# Mutating a minibinder against a Bacillaceae transposase

The target was a transposase from Bacillaceae, possibly a single domain of it.

Target sequence: MSKITFSTKDINILQKNPNIQRVSERSITYTDDFKNRFIDEYQTGKFPRQIFEENGFNVEIIGIKRIEQSAYRWKKAVAVFRTSDRAIFIQQTRFFY

Starting minibinder sequence: EEEEEFEEDDDDARWFLTFMLNALKEYEEKEKNNPNFEEEFIKIIRLIFKVAQDEFGIPFSTIKRYFKKYGFEKDFDEIISQ

Folding the sequences together gives this model.
């Protein structure tokens, strides 16, 4: 059953994810570390859904719409880097050694 | 019907400024001796300000305070406040 709010069960599941700062029936607040990581991974060409799944989130619980809304807002930071020749601004931290 | 405007948007706005200004600081440290540094530095500051104001709705005084906190008060005054 789909809902526009999170059940108590879903909140309990979400709260276990270390990338969650806070979750309530109607909202999720993610950690700064996750948002930073999202930007780094987005710039490698990954889709928002993929990034969330790889970071331990169940898309069925969060919903693709919330993921897309968060991505839309956060990717504005990428626009700062891409609107000019600023690629060197953030690129090196993405690779494993 | 009560709308709770807790800080979801404010949290993203705070995150954006923090993320961008830390990145700017790192950029300055790495690139200040690059011949193109001054031109690019100005462009980056203008873009951070524009996105912060236009896309995140952050008030001018708050943006200025963040630039000052990260050591960019002079740059902000010269580039944005003219």
């Amino acid at each position: 059953m789909s809902k526009i709010t999170f059940s108590t069960k879903d909140i309990n599941i979400l709260q276990k994810n270390p990338n969650i700062q806070r979750v309530s029936e109607r909202s999720i607040t993610y950690t700064d570390d996750f948002k930073n990581r999202f930007i780094d991974e987005y710039q490698t060409g990954k889709f928002p859904r993929q990034i969330f799944e790889e970071n331990g989130f169940n898309v069925e619980i969060i919903g693709i719409k919330r993921i897309e809304q968060s991505a839309y807002r956060w990717k504005k930071a990428v626009a700062v880097f891409r609107t000019s020749d600023r690629a060197i601004f953030i690129q090196q931290t993405r690779f494993f050694y | 019907e009560e709308e709770e405007e807790f800080e979801e948007d404010d949290d993203d706005a705070r995150w954006f400024l923090t993320f961008m200004l830390n990145a700017l600081k790192e950029y300055e440290e790495k690139e200040k001796n690059n011949p193109n540094f001054e031109e690019e530095f100005i462009k980056i500051i203008r873009l951070i300000f524009k996105v912060a104001q236009d896309e995140f709705g952050i008030p001018f005084s708050t943006i200025k305070r963040y630039f000052k906190k990260y050591g960019f008060e002079k740059d902000f005054d010269e580039i944005i406040s003219q």

All structures and binding outcomes described here were computed, not measured.

1. With E8K, R14Q and K30E in place, the binder was predicted to underperform the running best, at this point the starting design. Arg14, in the binder's first helix, had formed a salt bridge with target Asp32, whereas neutral Gln14 made no lasting contact. Binder Asp11 also lost its bridge to target Lys35. Loop position 8 stayed clear of the target and position 30 only grazed target Gln92, so the broken ion pairs were the likeliest cause.

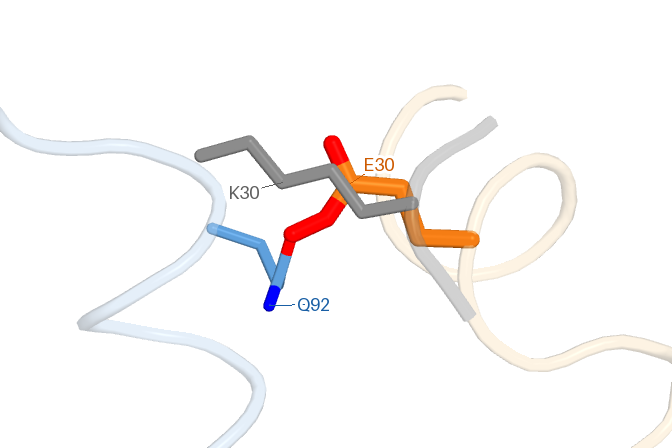
K30E near target Gln92, with the old side chain in gray, the new one in orange and target residues in blue. Only one of the repeated predictions is pictured each time, with dashes for its possible hydrogen bonds; the text counts only contacts that most of the models share.

2. With the running best as the baseline, A23T, E40D and L47K raised predicted affinity. In the first helix, Thr23 kept alanine's contact with target Phe89 and added Thr93. In the second, the shorter Asp40 preserved the salt bridge to target Arg86. Lys47 lay against target Ala79 and Val80, where leucine had met Val80 and Thr83; lysine's long hydrocarbon stem can pack while its charge stays solvated. No mutation could be credited alone, and all three were carried into the new running best.

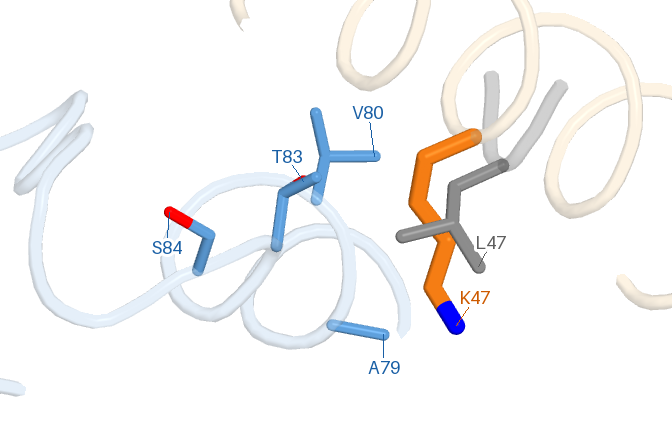
L47K with target Ala79, Val80, Thr83 and Ser84.

3. Predicted binding strength for the F19K, E55Q variant was about level with the running best, which was retained. Phe19, in the first helix, had rested on target Asn36, Ile39, Phe81 and Arg94; Lys19 kept only Asn36. In the second helix, Gln55 replaced a salt bridge to target Lys76 with a hydrogen bond. The binder shifted, and new contacts, such as binder Ile44 with target Phe81, may have offset the losses.

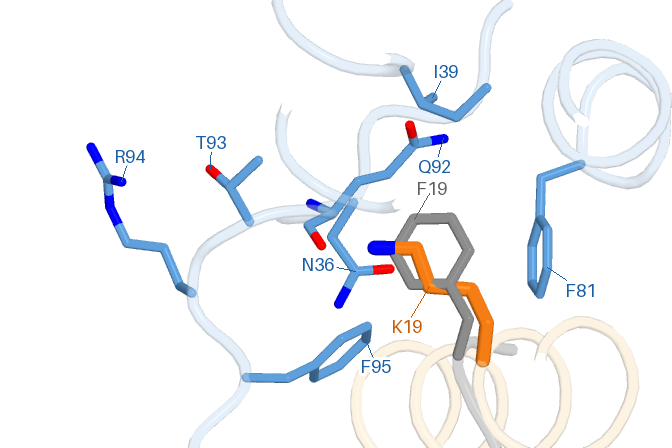
F19K with target residues including Asn36, Ile39, Phe81 and Arg94.

4. The D12E, F16I and K43R mutations sharply reduced predicted affinity. Asp12, in the first helix, had bridged both Lys35 and Arg73 of the target and hydrogen-bonded to Trp74. Glu12, one methylene longer, lost Lys35, as did binder Asp11 in the shifted pose. Ile16 kept phenylalanine's contact with target Ala77 but not Val80, while Arg43 still placed a positive charge beside target Arg86. Poorer charge pairing and thinner packing probably both contributed.

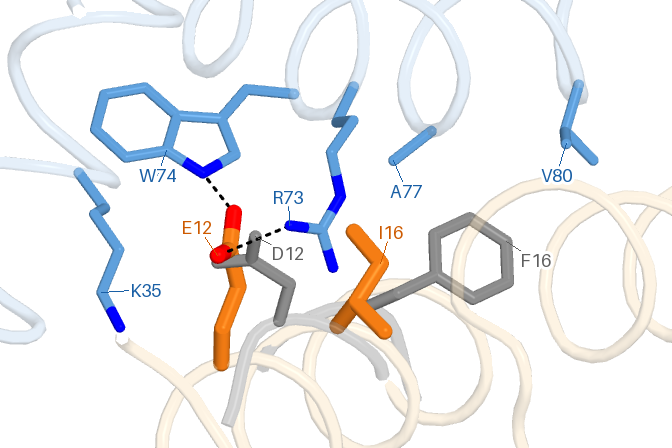
D12E and F16I with target Lys35, Arg73, Trp74, Ala77 and Val80.

5. Carrying E7R and R14D, the binder was expected to come out behind the running best. Loop position 7 had no stable contact before or after. Asp14, however, faced target Asp32 with a like charge where arginine had formed a salt bridge, and binder Asp11 again lost target Lys35. Together with variant 1, this suggested that the acidic Asp32 favored a positive partner.

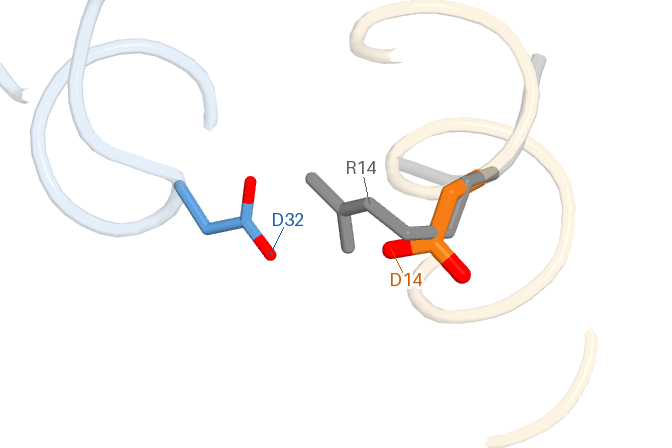
R14D beside target Asp32.

6. With D12I, E31K and E39V in place, the binder was predicted to fall far short of the running best. Ile12 lay against target Arg73 and Trp74, but its hydrocarbon side chain could supply neither aspartate's salt bridges nor its hydrogen bond. Lys31 lost a faint contact with target Gln92, and Val39 met target Ile88 as the binder moved. The added nonpolar contacts apparently could not replace the polar network around position 12.

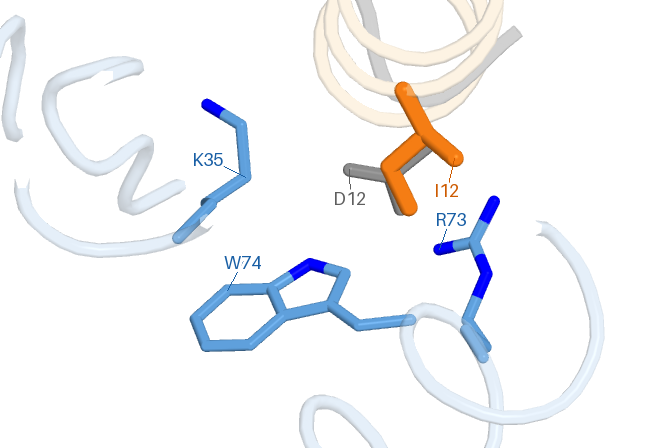
D12I with target Lys35, Arg73 and Trp74.

7. Relative to the running best, E7Q and F19H kept predicted affinity near baseline and were not adopted. Gln7 remained away from the target. His19 gave up phenylalanine's contacts with target Ile39, Phe81 and Arg94, but its polar ring touched and hydrogen-bonded to target Asn36. The pose changed, bringing binder Glu26 to target Phe89 and Gln91. As in variant 3, the phenyl ring seemed replaceable.

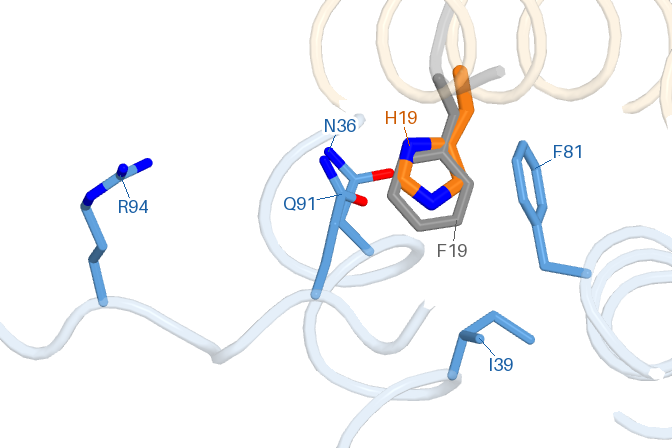
F19H with target Asn36, Ile39, Phe81, Gln91 and Arg94.

8. Modelled binding strength for the E39D, V51P variant was lower than for the running best. Val51, in the second helix, had packed against target Val80, which Pro51 only brushed. Proline lacks the backbone NH needed for helical hydrogen bonding, so it may also have distorted the helix, and the binder did shift. Asp39 gave up only a marginal contact with target Arg86, making proline the stronger suspect.

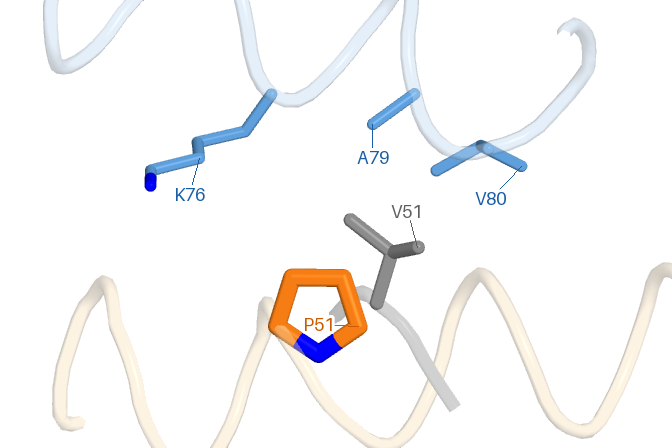
V51P with target Lys76, Ala79 and Val80.

9. The K30E and N36Q mutations were roughly neutral with respect to predicted affinity, and the running best stood. Binder Lys30 had lain against target Gln92 and hydrogen-bonded to its backbone; Glu30, unable to donate that bond, merely grazed target Thr93. In the second helix, Gln36 touched target Arg86 more lightly than asparagine had. A new salt bridge from binder Glu31 to Arg86 in the altered pose may have compensated.

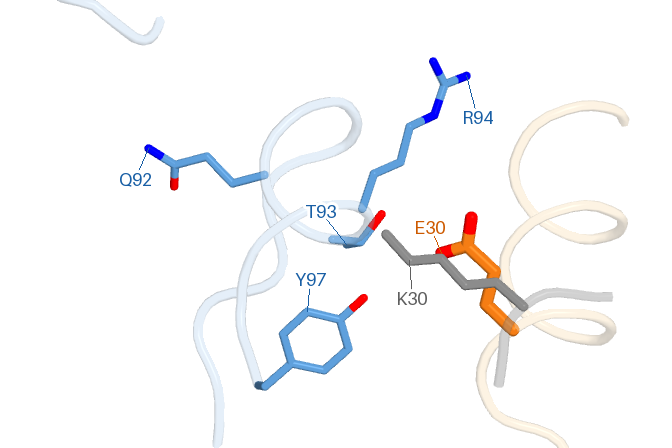
K30E with target Gln92, Thr93, Arg94 and Tyr97.

10. Carrying E8L and L24F, the binder was expected to come out far behind the running best. Neither position had contributed much directly. Loop residue 8 exchanged a faint contact with target Ser27 for one with Arg73, and Phe24, in the first helix, lost leucine's slight touch on target Phe89. These contacts did not explain the drop. The larger ring may have disturbed the binder's own packing, since the pose shifted and binder Asp11 and Met20 lost target Lys35 and Val80, respectively.

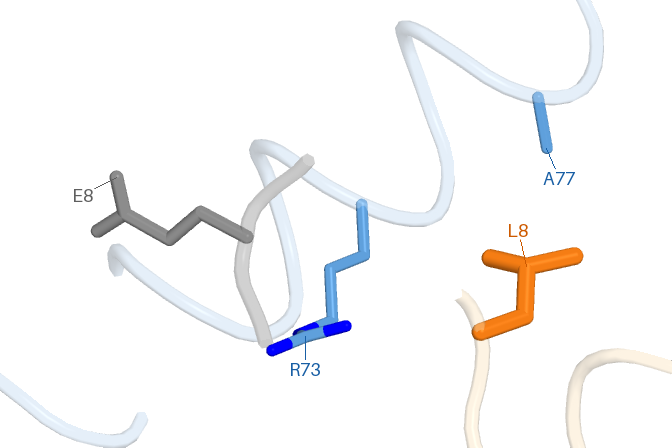
E8L near target Arg73 and Ala77, with the old binder laid onto the new pose.

11. With F19S and D40G in place, the binder was predicted to underperform the running best. Ser19 hydrogen-bonded to target Asn36 but, unlike lysine or histidine, did not pack against it. Gly40 removed the salt bridge to target Arg86 and put a flexible residue into the second helix. Binder Thr23 also left target Phe89 and Thr93. Lost packing, lost charge pairing or a less stable helix could each have been responsible.

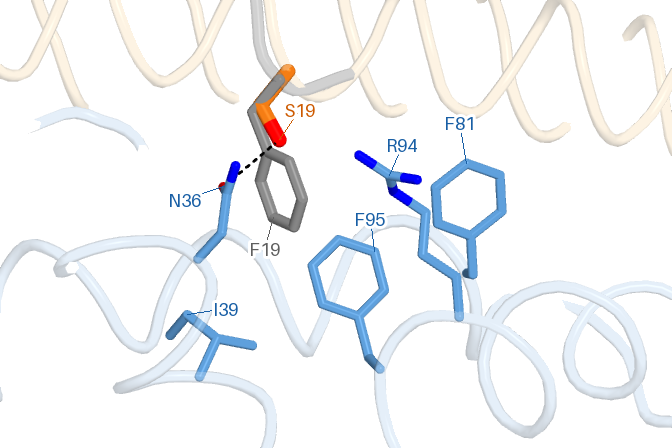
F19S with target Asn36, Ile39, Phe81, Arg94 and Phe95.

12. With the running best as the baseline, N36R, E39K and D40E left predicted affinity about unchanged and were not kept. All three second-helix positions lost contact with target Arg86. Arg36 and Lys39, sharing its charge, found no other partner, while Glu40 settled against target Ile88. The salt bridge from position 40 thus appeared dispensable, at least when other packing took its place.

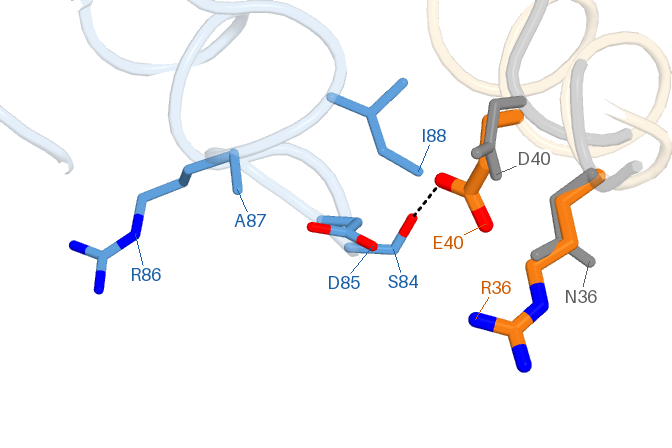
D40E and N36R with the target loop from Ser84 to Ile88, including Arg86.

13. Predicted binding strength for the W15H, E55W variant was far lower than for the running best. Trp15, in the first helix, had packed against target Asp32, Lys35, Ile39 and Trp74 and hydrogen-bonded to Asn36, while Glu55 had paired with target Lys76. The variant could not be placed reliably on the target, so its contacts were unknown. Histidine probably covered too little of the tryptophan site, although the bulky Trp55 may also have interfered.

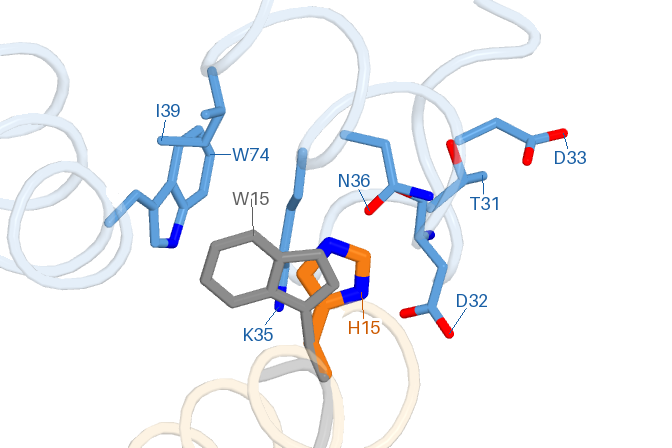
W15H among target residues including Asp32, Lys35, Asn36, Ile39 and Trp74, with the variant laid onto the earlier design's pose.

14. The R14A, T18N and L24W mutations, all in the first helix, greatly reduced predicted affinity. Ala14 could not bridge to target Asp32, and Asn18 lost threonine's light touch on the same residue. Trp24 grazed target Phe81 instead of Phe89. The binder moved, and its Asp11 again lost target Lys35. Two changes seen in earlier weaker variants, removal of Arg14 and an aromatic ring at position 24, coincided here and may have compounded each other.

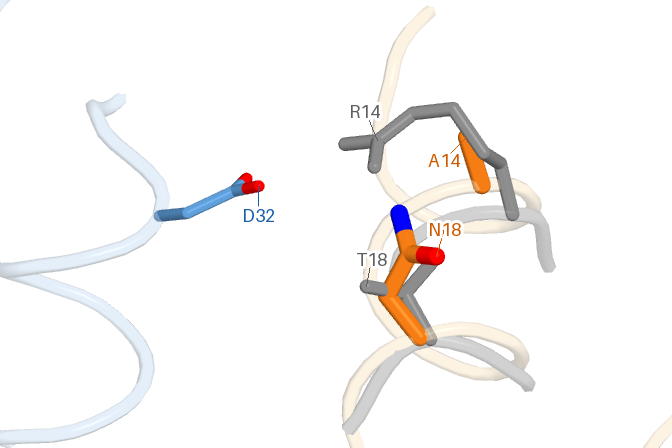
R14A and T18N beside target Asp32.

15. Carrying M20T and N36E, the binder was expected to come out ahead of the running best. Thr20, in the first helix, kept methionine's contacts with target Val80 and Phe81 and added Ala77. Binder Glu36 formed a salt bridge with target Arg86, where asparagine had only packed. Binder Asp10 also paired with target Arg73, and Trp15 reached target Ala77. Closer packing and better charge matching plausibly outweighed losses such as binder Ile44 leaving target Phe89. Both mutations, never tested separately, entered the new running best.

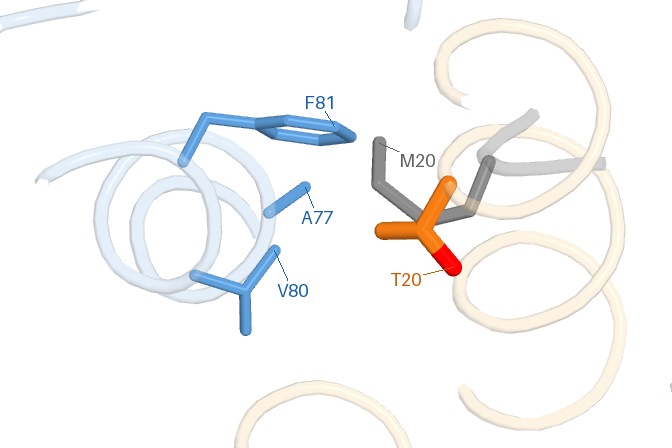
M20T with target Ala77, Val80 and Phe81.

16. With N34G and K43I in place, the binder was predicted to roughly match the running best, which was kept. Gly34, in the loop between the helices, lost only a glancing contact with target Arg86. Ile43 lay against target Thr83 as lysine had, suggesting that this contact needed hydrocarbon surface more than charge.

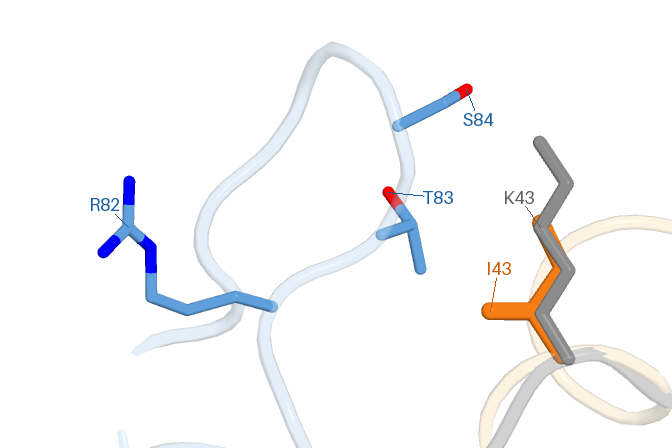
K43I with target Arg82, Thr83 and Ser84.

17. Relative to the running best, D10E and F56Y kept predicted affinity near baseline and were not adopted. Loop residue Glu10 lost aspartate's salt bridge to target Arg73. In the second helix, Tyr56 still packed against Arg73 and gained a hydrogen bond to its backbone, but lost phenylalanine's contact with target Lys76. The pose shifted and binder Glu7 paired with target Arg22, so gains and losses may have cancelled.

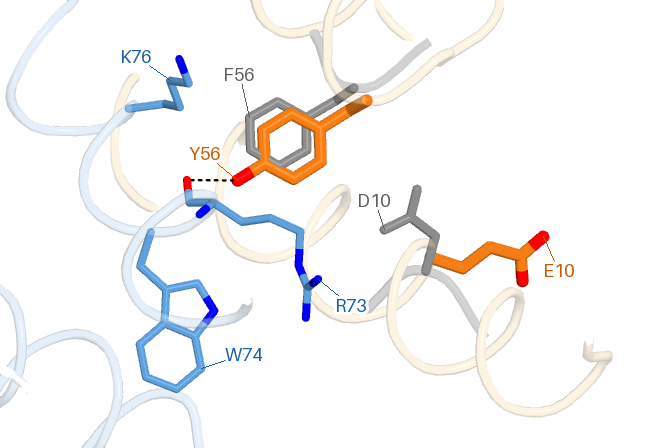
F56Y and D10E with target Arg73, Trp74 and Lys76.

The best design overall was variant 15, which combined M20T, A23T, N36E, E40D and L47K. It was predicted to bind far better than the starting design, and its interface was modelled with confidence.

Final minibinder sequence: EEEEEFEEDDDDARWFLTFTLNTLKEYEEKEKNNPEFEEDFIKIIRKIFKVAQDEFGIPFSTIKRYFKKYGFEKDFDEIISQ

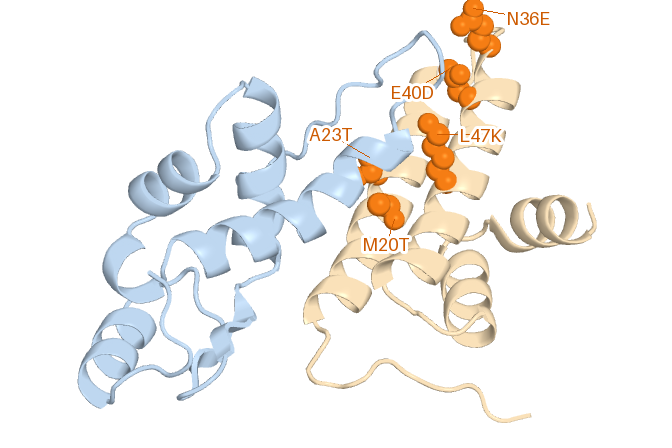
The final complex, with the target in pale blue, the binder in pale orange and side chains that differ from the start as orange spheres.

Although mutations were always tested in groups, the predictions consistently favored a precise set of side chains on the binder's first helix. Short, acidic Asp12 served target Lys35, Arg73 and Trp74, Asp11 paired with target Lys35, and positive Arg14 met target Asp32. Beside them, the large ring of Trp15 reached target Ile39 and Trp74 and hydrogen-bonded to target Asn36.

Over the nonpolar patch of target Ala77, Val80 and Phe81, the predictions favored hydrocarbon surface, supplied by binder Phe16, Ile44, Ile48 and Val51, the compact Thr20 and Thr23, and the stem of Lys47. Acidic side chains at binder positions 31, 36 and 40 suited target Arg86, though that pairing seemed less essential. Position 19 tolerated lysine or histidine, and positions 43, 55 and 56 accepted isoleucine, glutamine and tyrosine, respectively.

The predictions disfavored variants that replaced Asp12 or Arg14, shrank Trp15 or Phe16, put a bulky aromatic residue at position 24 or 55, or introduced Gly40 or Pro51 into the second helix.